Designing a nanobody against a plasmid stabilization protein

The starting design is a nanobody that sits with all three of its binding loops against a mostly helical surface of its target, a plasmid stabilization protein from Pseudomonadota.

Starting nanobody: EVQLLESGGGLVQPGGSLRLSCAASGFLVLLYRMSWVRQAPGKGPEWVSGIRSIDDETYYADSVKGRFTISRDNSKNTLYLQMNSLRAEDTAVYYCARGPRRKRPLGIDYRGQGTLVTVSS

Target: MSAVHWTDEALACLEELHAHIGSVDPAAAARMIERLLARTRQLPDHPLSGRTVPDYRRADLRELLERPYRIIYRVSPGQIEIITIKHYRQRLPHQPEALARSTDAN

A model of the two together, with the target as the first chain:
């Protein structure tokens, strides 16, 4: 079973999408947060359940889809790191090191 | 506007129990380190308990370990402190506090006005 860690970038993404959606519909914002968190609950037991992110050609960089968002995470021995959350319409950076502007997590 | 509103304090006998609540607005408690801090009359602030963002890992000062339980209800955006086996030395104003998000965050960026707990015969 792998420990799940959220980067500061991933937490900031959750806060931003909550604020954006919540400016119009606070209940929908809360539901979206819950959906994203629920989607990641499989990862401790199934760290490889997300598909690889093909643009990077890295087996350790994976994603889970929760419409309209992509949850991008990295797998390492005993650890899963939720790196960032991207909307389907956002382009991924060319270099995977740019996925998170901060590597510290709470 | 960030607000933290504590409630649930009162007068209780030694050995008794209280549950403190902290209603938060302007942010999601789930996404921040949250803590309880107390200040007894004439003393400096003392960290009591904390809970991590997302994964709900909890931490306690040695003085309260085994007697107090911090928890979070995300649907109500509310932090709780269940206090059992209360002692006279637990008498203090209890504050709900939010930790900052920044890299290597230090301390507290917001706290409430506090709720008084008095443990006395």
């Amino acid at each position: 079973m792998s420990a799940v860690h959220w980067t500061d970038e991933a937490l900031a993404c959750l806060e931003e999408l909550h604020a954006h959606i919540g400016s119009v519909d606070p209940a929908a914002a809360a539901r979206m947060i819950e959906r994203l968190l629920a989607r990641t609950r499989q990862l401790p037991d199934h760290p490889l359940s997300g598909r690889t992110v093909p643009d990077y050609r890295r087996a350790d960089l994976r994603e889970l889809l929760e419409r309209p968002y992509r949850i991008i995470y990295r797998v390492s021995p005993g650890q899963i790191e939720i790196i960032t959350i991207k909307h389907y319409r956002q382009r991924l950076p060319h270099q995977p090191e740019a996925l998170a502007r901060s590597t510290d997590a709470n | 506007e960030v607000q933290l509103l504590e409630s649930g304090g009162g007068l209780v006998q030694p050995g008794g129990s209280l549950r403190l609540s902290c209603a938060a607005s302007g942010f999601l408690v789930l996404l921040y380190r949250m803590s309880w801090v107390r200040q007894a009359p004439g003393k400096g602030p003392e960290w009591v308990s904390g809970i991590r963002s997302i994964d709900d890992e909890t931490y306690y000062a040695d003085s309260v370990k085994g007697r107090f339980t911090i928890s979070r209800d995300n649907s109500k955006n509310t932090l709780y402190l269940q206090m059992n086996s209360l002692r006279a030395e637990d008498t203090a104003v209890y504050y709900c506090a939010r930790g900052p998000r920044r890299k290597r965050p230090l301390g507290i960026d917001y706290r409430g006005q506090g709720t008084l707990v008095t443990v006395s015969s």

All structures and outcomes here are model predictions, untested by experiment. Residues are numbered sequentially along each chain, not by an antibody convention.

In the binder's first loop, CDR1, Leu28 rests on target His18, Leu30 on target Leu37, and Leu31 on target Leu14 and Glu15, while Tyr32 hydrogen-bonds to that same glutamate. From CDR2, Ile54 meets a hydrophobic patch formed by the target's Trp6, Leu11 and Leu37. From CDR3, Arg101 lies against target Leu11 and forms a salt bridge with target Glu15. Each round mutates the best design so far, called the parent sequence, and is judged against it.

What happens on mutating arginine 102 to glycine in CDR3? Predicted binding is improved, and the variant becomes the parent sequence. Arg102 only grazes target Asp8, whereas Gly102 makes a backbone hydrogen bond to it. Glycine can adopt backbone angles that other residues resist, which may let the loop approach the aspartate more closely.

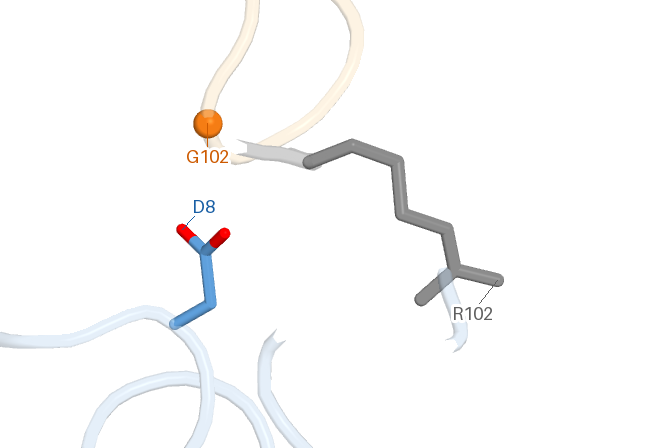
Arginine 102 to glycine beside target Asp8, with the old residue in gray, the new one in orange and the target in blue. Here and below, any dashes link polar atoms that lie close in one sampled model; the description keeps to bonds found in a majority of the models.

How does the design respond to changing isoleucine 54 to tryptophan in CDR2? It becomes a far poorer predicted binder. Ile54 nestles against target Trp6, Leu11 and Leu37, but with tryptophan the nanobody cannot be placed reliably. The double ring may be too bulky for this patch.

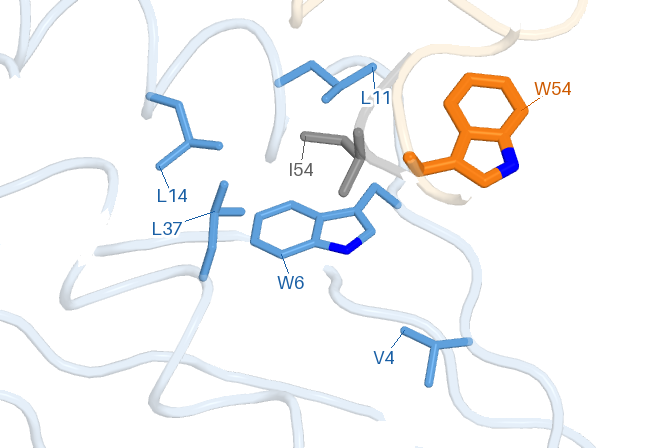
Isoleucine 54 to tryptophan, with target Val4, Trp6, Leu11, Leu14 and Leu37.

What about isoleucine 54 to tyrosine? This mutation is predicted to be severely damaging. No dependable bound arrangement emerges to compare with isoleucine's hydrophobic contacts. A plausible reading is that a rigid ring with a polar tip fits badly where a compact aliphatic group sits.

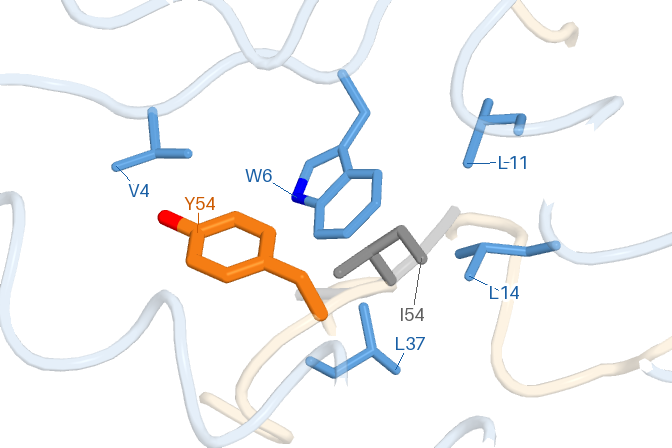
Isoleucine 54 to tyrosine, among target Val4, Trp6, Leu11, Leu14 and Leu37.

In CDR1, what is the effect of leucine 28 to glutamine? Predicted binding is greatly reduced. Both side chains lie against target His18, so the contacts alone do not explain the loss. Leucine's nonpolar surface may suit the histidine ring better than an amide does.

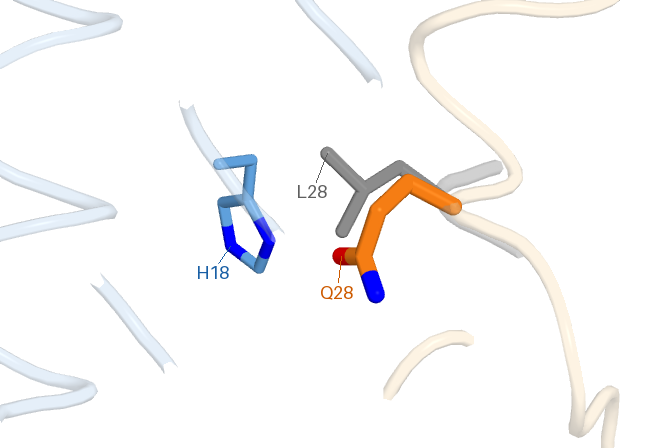
Leucine 28 to glutamine, next to target His18.

How does arginine 101 to lysine fare in CDR3? It underperforms badly in silico. In the parent sequence, Arg101 touches target Asp8 and Leu11 and pairs with Glu15; with lysine, the binder's placement is uncertain. Positive charge alone is apparently insufficient, and arginine's reach and flat guanidinium group may matter too.

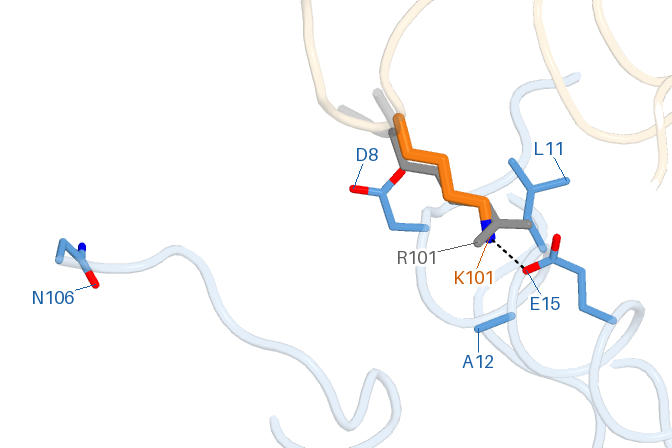
Arginine 101 to lysine, with target Asp8, Leu11, Ala12 and Glu15.

What follows from mutating isoleucine 54 to threonine? The result is a much poorer predicted binder. Threonine branches close to the backbone as isoleucine does, but is smaller and carries a hydroxyl. The complex is no longer modelled with confidence, which suggests that target Trp6, Leu11 and Leu37 need a fuller nonpolar partner.

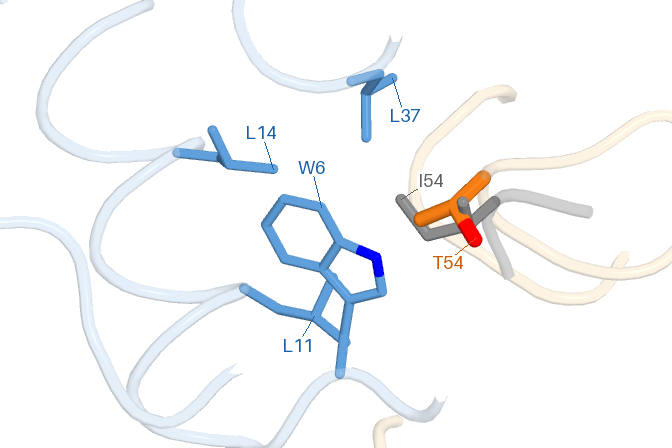
Isoleucine 54 to threonine, with target Trp6, Leu11, Leu14 and Leu37.

What does leucine 28 to alanine do? It sharply reduces predicted binding. Ala28 still touches target His18, and contacts appear elsewhere: binder Leu30 with target Ile33, binder Ser75 with target Ala27, and a hydrogen bond from binder Asn74 to target Glu34. However, the bond from the Gly102 backbone to target Asp8 disappears. Gaining contacts does not necessarily make a better design.

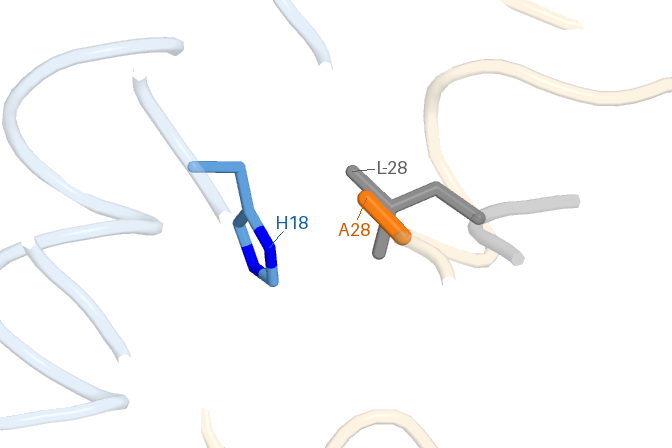
Leucine 28 to alanine, beside target His18.

How does changing arginine 101 to glycine turn out? It is predicted to be highly damaging. Glycine has no side chain to cover target Asp8 and Leu11 or to reach Glu15, and no trustworthy complex is obtained. The same substitution that helps at neighboring position 102 here removes a side chain that is closely engaged with the target.

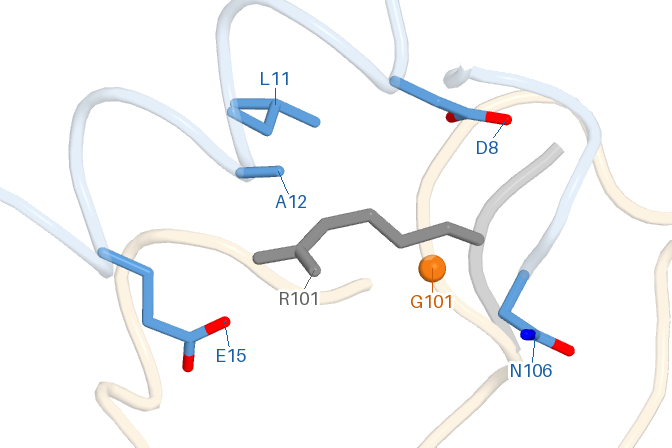
Arginine 101 to glycine, near target Asp8, Leu11, Ala12 and Glu15.

And arginine 101 to tyrosine? Predicted binding is again greatly reduced. Tyrosine offers a large surface but cannot reproduce arginine's salt bridge to target Glu15, and its ring may fit awkwardly. The variant's position on the target is too uncertain to tell which matters more.

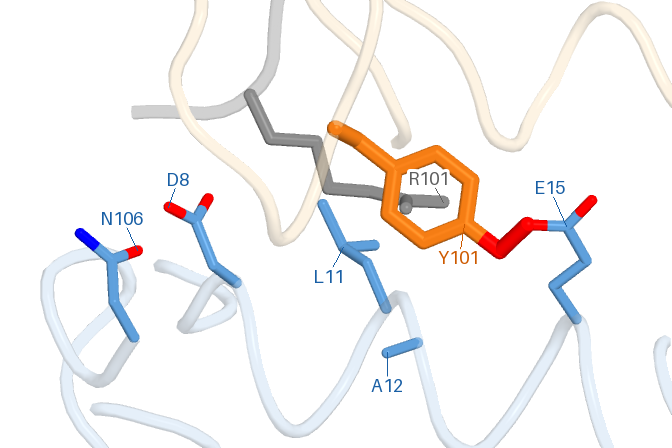
Arginine 101 to tyrosine, alongside target Asp8, Leu11, Ala12 and Glu15.

What comes of tyrosine 32 to lysine in CDR1? The variant underperforms the parent sequence in silico. Tyr32 leans on target Glu15 and hydrogen-bonds to it; Lys32 stays against it and forms a salt bridge, while binder Arg101 loses contact with target Leu11. A second positive group at the same glutamate may disturb the arginine, costing more than the new ion pair provides.

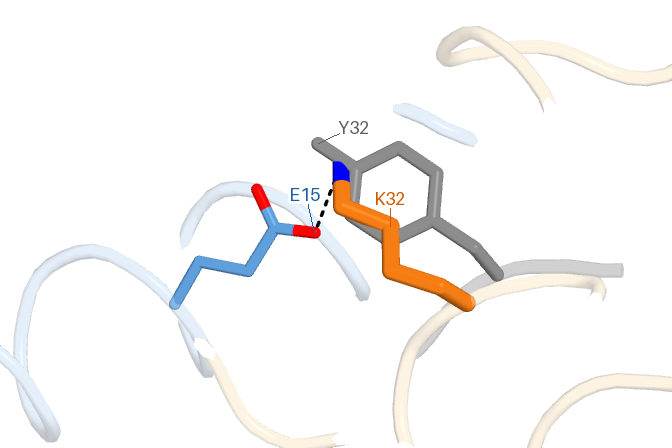
Tyrosine 32 to lysine, with target Glu15.

How does the nanobody take leucine 31 to aspartate? It is a far poorer predicted binder. Leu31 lies across target Leu14 and Glu15, whereas the aspartate variant finds no reliable placement. The mutation probably both removes hydrophobic packing and brings a negative charge up to the glutamate.

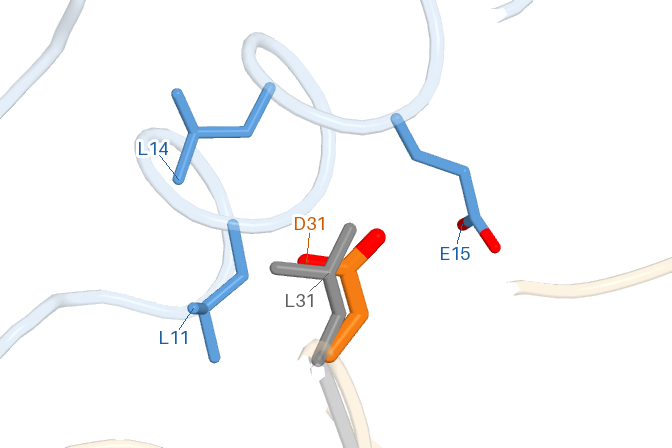
Leucine 31 to aspartate, with target Leu11, Leu14 and Glu15.

Where does arginine 101 to histidine leave the design? Predicted binding is reduced, though less severely than with lysine, glycine or tyrosine. His101 keeps the contact with target Leu11 but gives up both Asp8 and the salt bridge to Glu15. Its small, flat ring may preserve part of arginine's packing role.

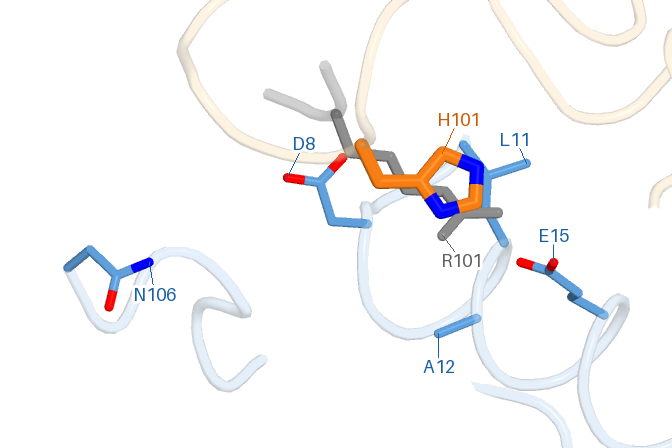
Arginine 101 to histidine, among target Asp8, Leu11, Ala12 and Glu15.

What is the result of leucine 30 to glutamate in CDR1? The mutation is predicted to be very damaging. Leu30 only brushes target Ile33 and Leu37 in the parent sequence, yet glutamate leaves the bound arrangement in doubt. Such light contacts hardly account for the loss, though placing a charge beside these nonpolar residues could be costly.

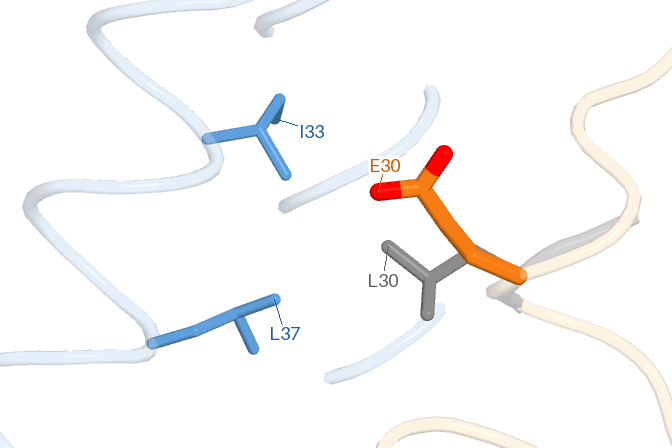
Leucine 30 to glutamate, near target Ile33 and Leu37.

How does isoleucine 54 to leucine compare? It yields a poorer predicted binder, by a smaller margin than the other replacements at this site. Leu54 touches target Trp6, Leu11 and Leu37, just as Ile54 does. Since the two are alike in size and hydrophobicity, the patch seems sensitive to where the side chain branches.

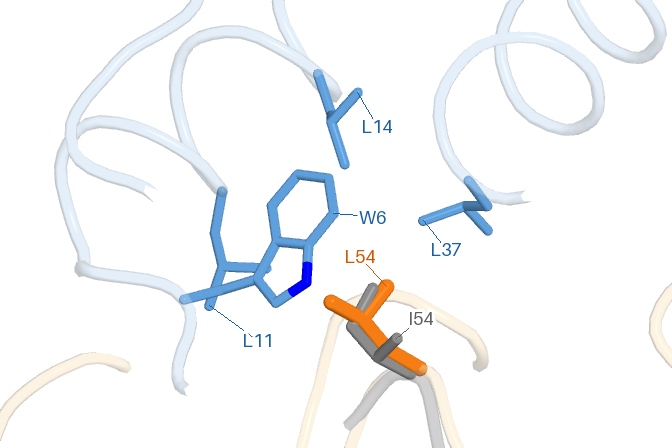
Isoleucine 54 to leucine, with target Trp6, Leu11, Leu14 and Leu37.

What happens with leucine 30 to arginine? It underperforms in silico by a wide margin. Where leucine makes only glancing contact, Arg30 presses against target Glu34 and Leu37 and forms a salt bridge with the glutamate. Meanwhile, binder Tyr32 loses its packing against target Glu15, binder Ile54 leaves target Leu11, and binder Gly102 loses its bond to target Asp8. The new pairing may draw the nanobody away from more valuable interactions.

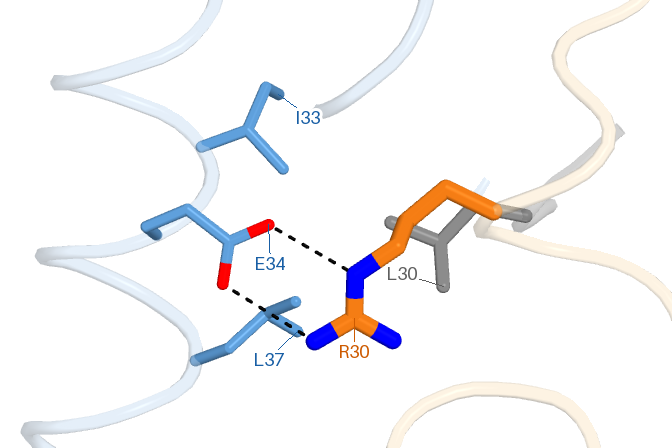
Leucine 30 to arginine, with target Ile33, Glu34 and Leu37.

What if a round combines leucine 28 to glutamine with leucine 30 to phenylalanine? Predicted binding is strongly reduced. In the parent sequence, Leu28 rests on target His18 and Leu30 skims target Ile33 and Leu37, but the double mutant has no well-defined position. Gln28 is already very damaging alone, so the effect of Phe30 remains unknown.

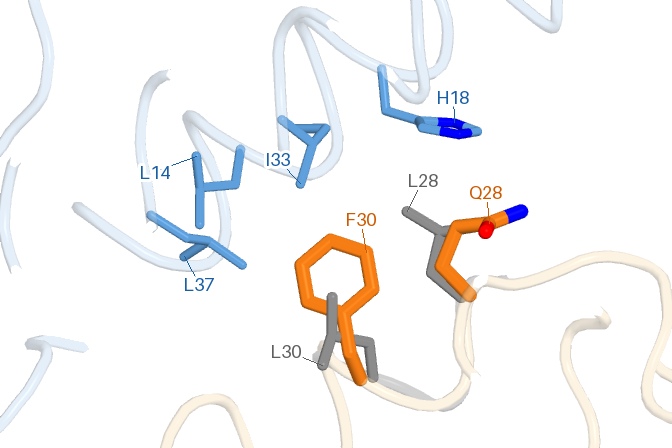
Leucine 28 to glutamine and leucine 30 to phenylalanine, with target Leu14, His18, Ile33 and Leu37.

What does serine 53 to proline do in CDR2? It is predicted to be advantageous and joins Gly102 in the parent sequence. Ser53 scarcely reaches target Leu11, while Pro53 settles against it. The proline ring adds nonpolar surface next to binder Ile54, and its restricted backbone may also steady the loop.

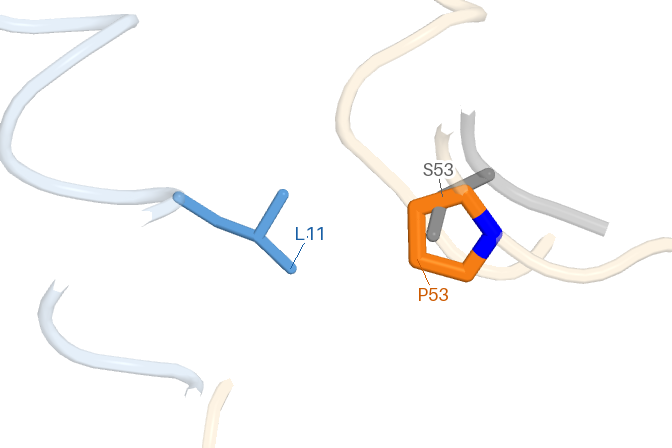
Serine 53 to proline, beside target Leu11.

How do proline 53 to methionine and arginine 101 to histidine fare together? They make a much poorer predicted binder. Met53 loses proline's hold on target Leu11 and finds no consistent partner. His101 touches and hydrogen-bonds to target Glu15, but lacks arginine's salt bridge and its contacts with Asp8 and Leu11. The nanobody shifts, bringing its Leu28, Leu30 and Leu31 onto target Ile33, Leu37 and His18, respectively, and breaking the hydrogen bonds made by its Tyr32 and Gly102. His101 is unfavorable alone in an earlier parent sequence, so the loss cannot be assigned simply to Met53.

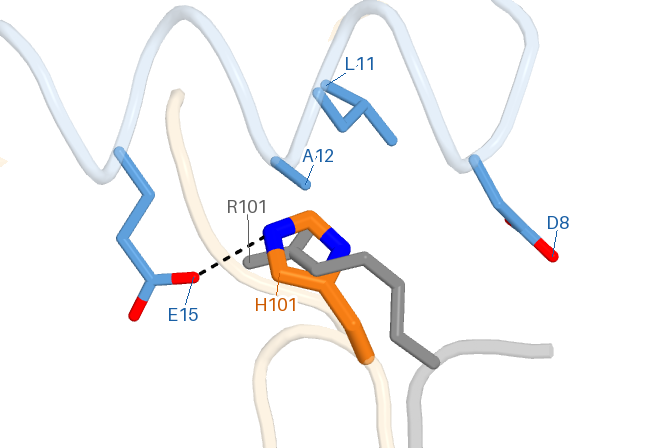
Arginine 101 to histidine, with target Asp8, Leu11, Ala12 and Glu15.

What comes of pairing glycine 99 to histidine with glycine 107 to proline in CDR3? The pair outperforms the parent sequence in silico, and both mutations are kept. Neither position makes lasting contact with the target before or after, so contacts do not explain the gain. Replacing flexible glycines might help organize the loop that carries Arg101 and Gly102, but neither mutation can be credited separately.

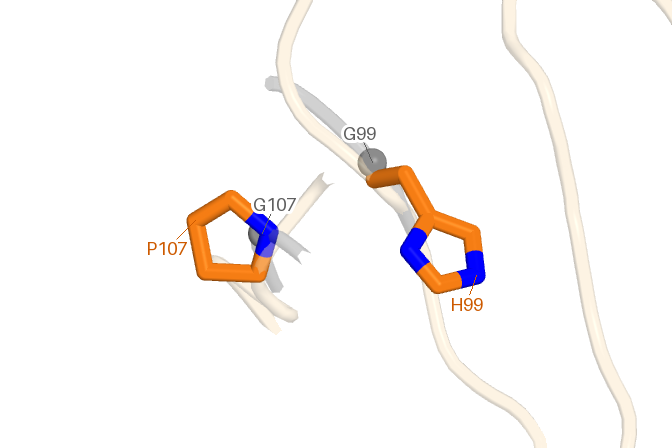
Glycine 99 to histidine and glycine 107 to proline, with no target residue close enough to be drawn.

The best design overall carries Pro53, His99, Gly102 and Pro107. It is a far better predicted binder than the starting nanobody, and its interface is modelled with confidence.

Final nanobody: EVQLLESGGGLVQPGGSLRLSCAASGFLVLLYRMSWVRQAPGKGPEWVSGIRPIDDETYYADSVKGRFTISRDNSKNTLYLQMNSLRAEDTAVYYCARHPRGKRPLPIDYRGQGTLVTVSS

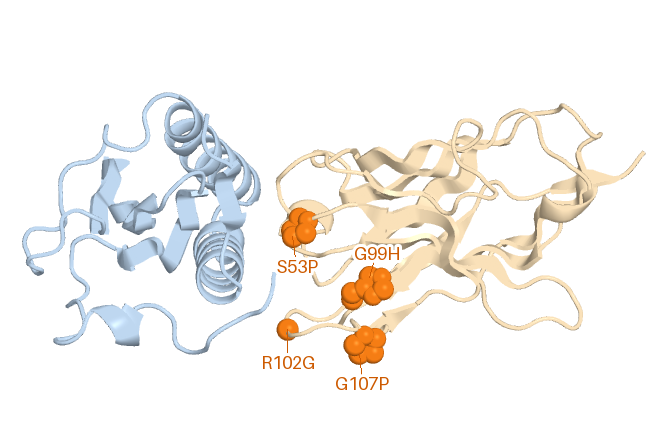
The whole final complex, with the target in pale blue, the binder in pale orange and the side chains that differ from the start as orange spheres.

Against this target, the predictions favor closely fitted nonpolar side chains beside a few specific polar interactions. The target's Trp6, Leu11 and Leu37 patch is best served by isoleucine at binder position 54, with proline at 53 adding contact to Leu11. In CDR1, leucine is preferred at 28 against target His18, at 31 against target Leu14 and Glu15, and even at the lightly engaged position 30. Target Glu15 is best matched by a hydrogen bond from binder Tyr32 and a salt bridge from binder Arg101, and target Asp8 by the backbone of binder Gly102. Away from the contact surface, binder His99 and Pro107 are favored as a pair.

The predictions argue against aromatic or small polar residues at binder position 54, glutamine or alanine at 28, either charge at 30, an acid at 31, lysine at 32, and every tested replacement of Arg101. They also disfavor adding a salt bridge when it comes at the expense of packing and hydrogen bonds already in place.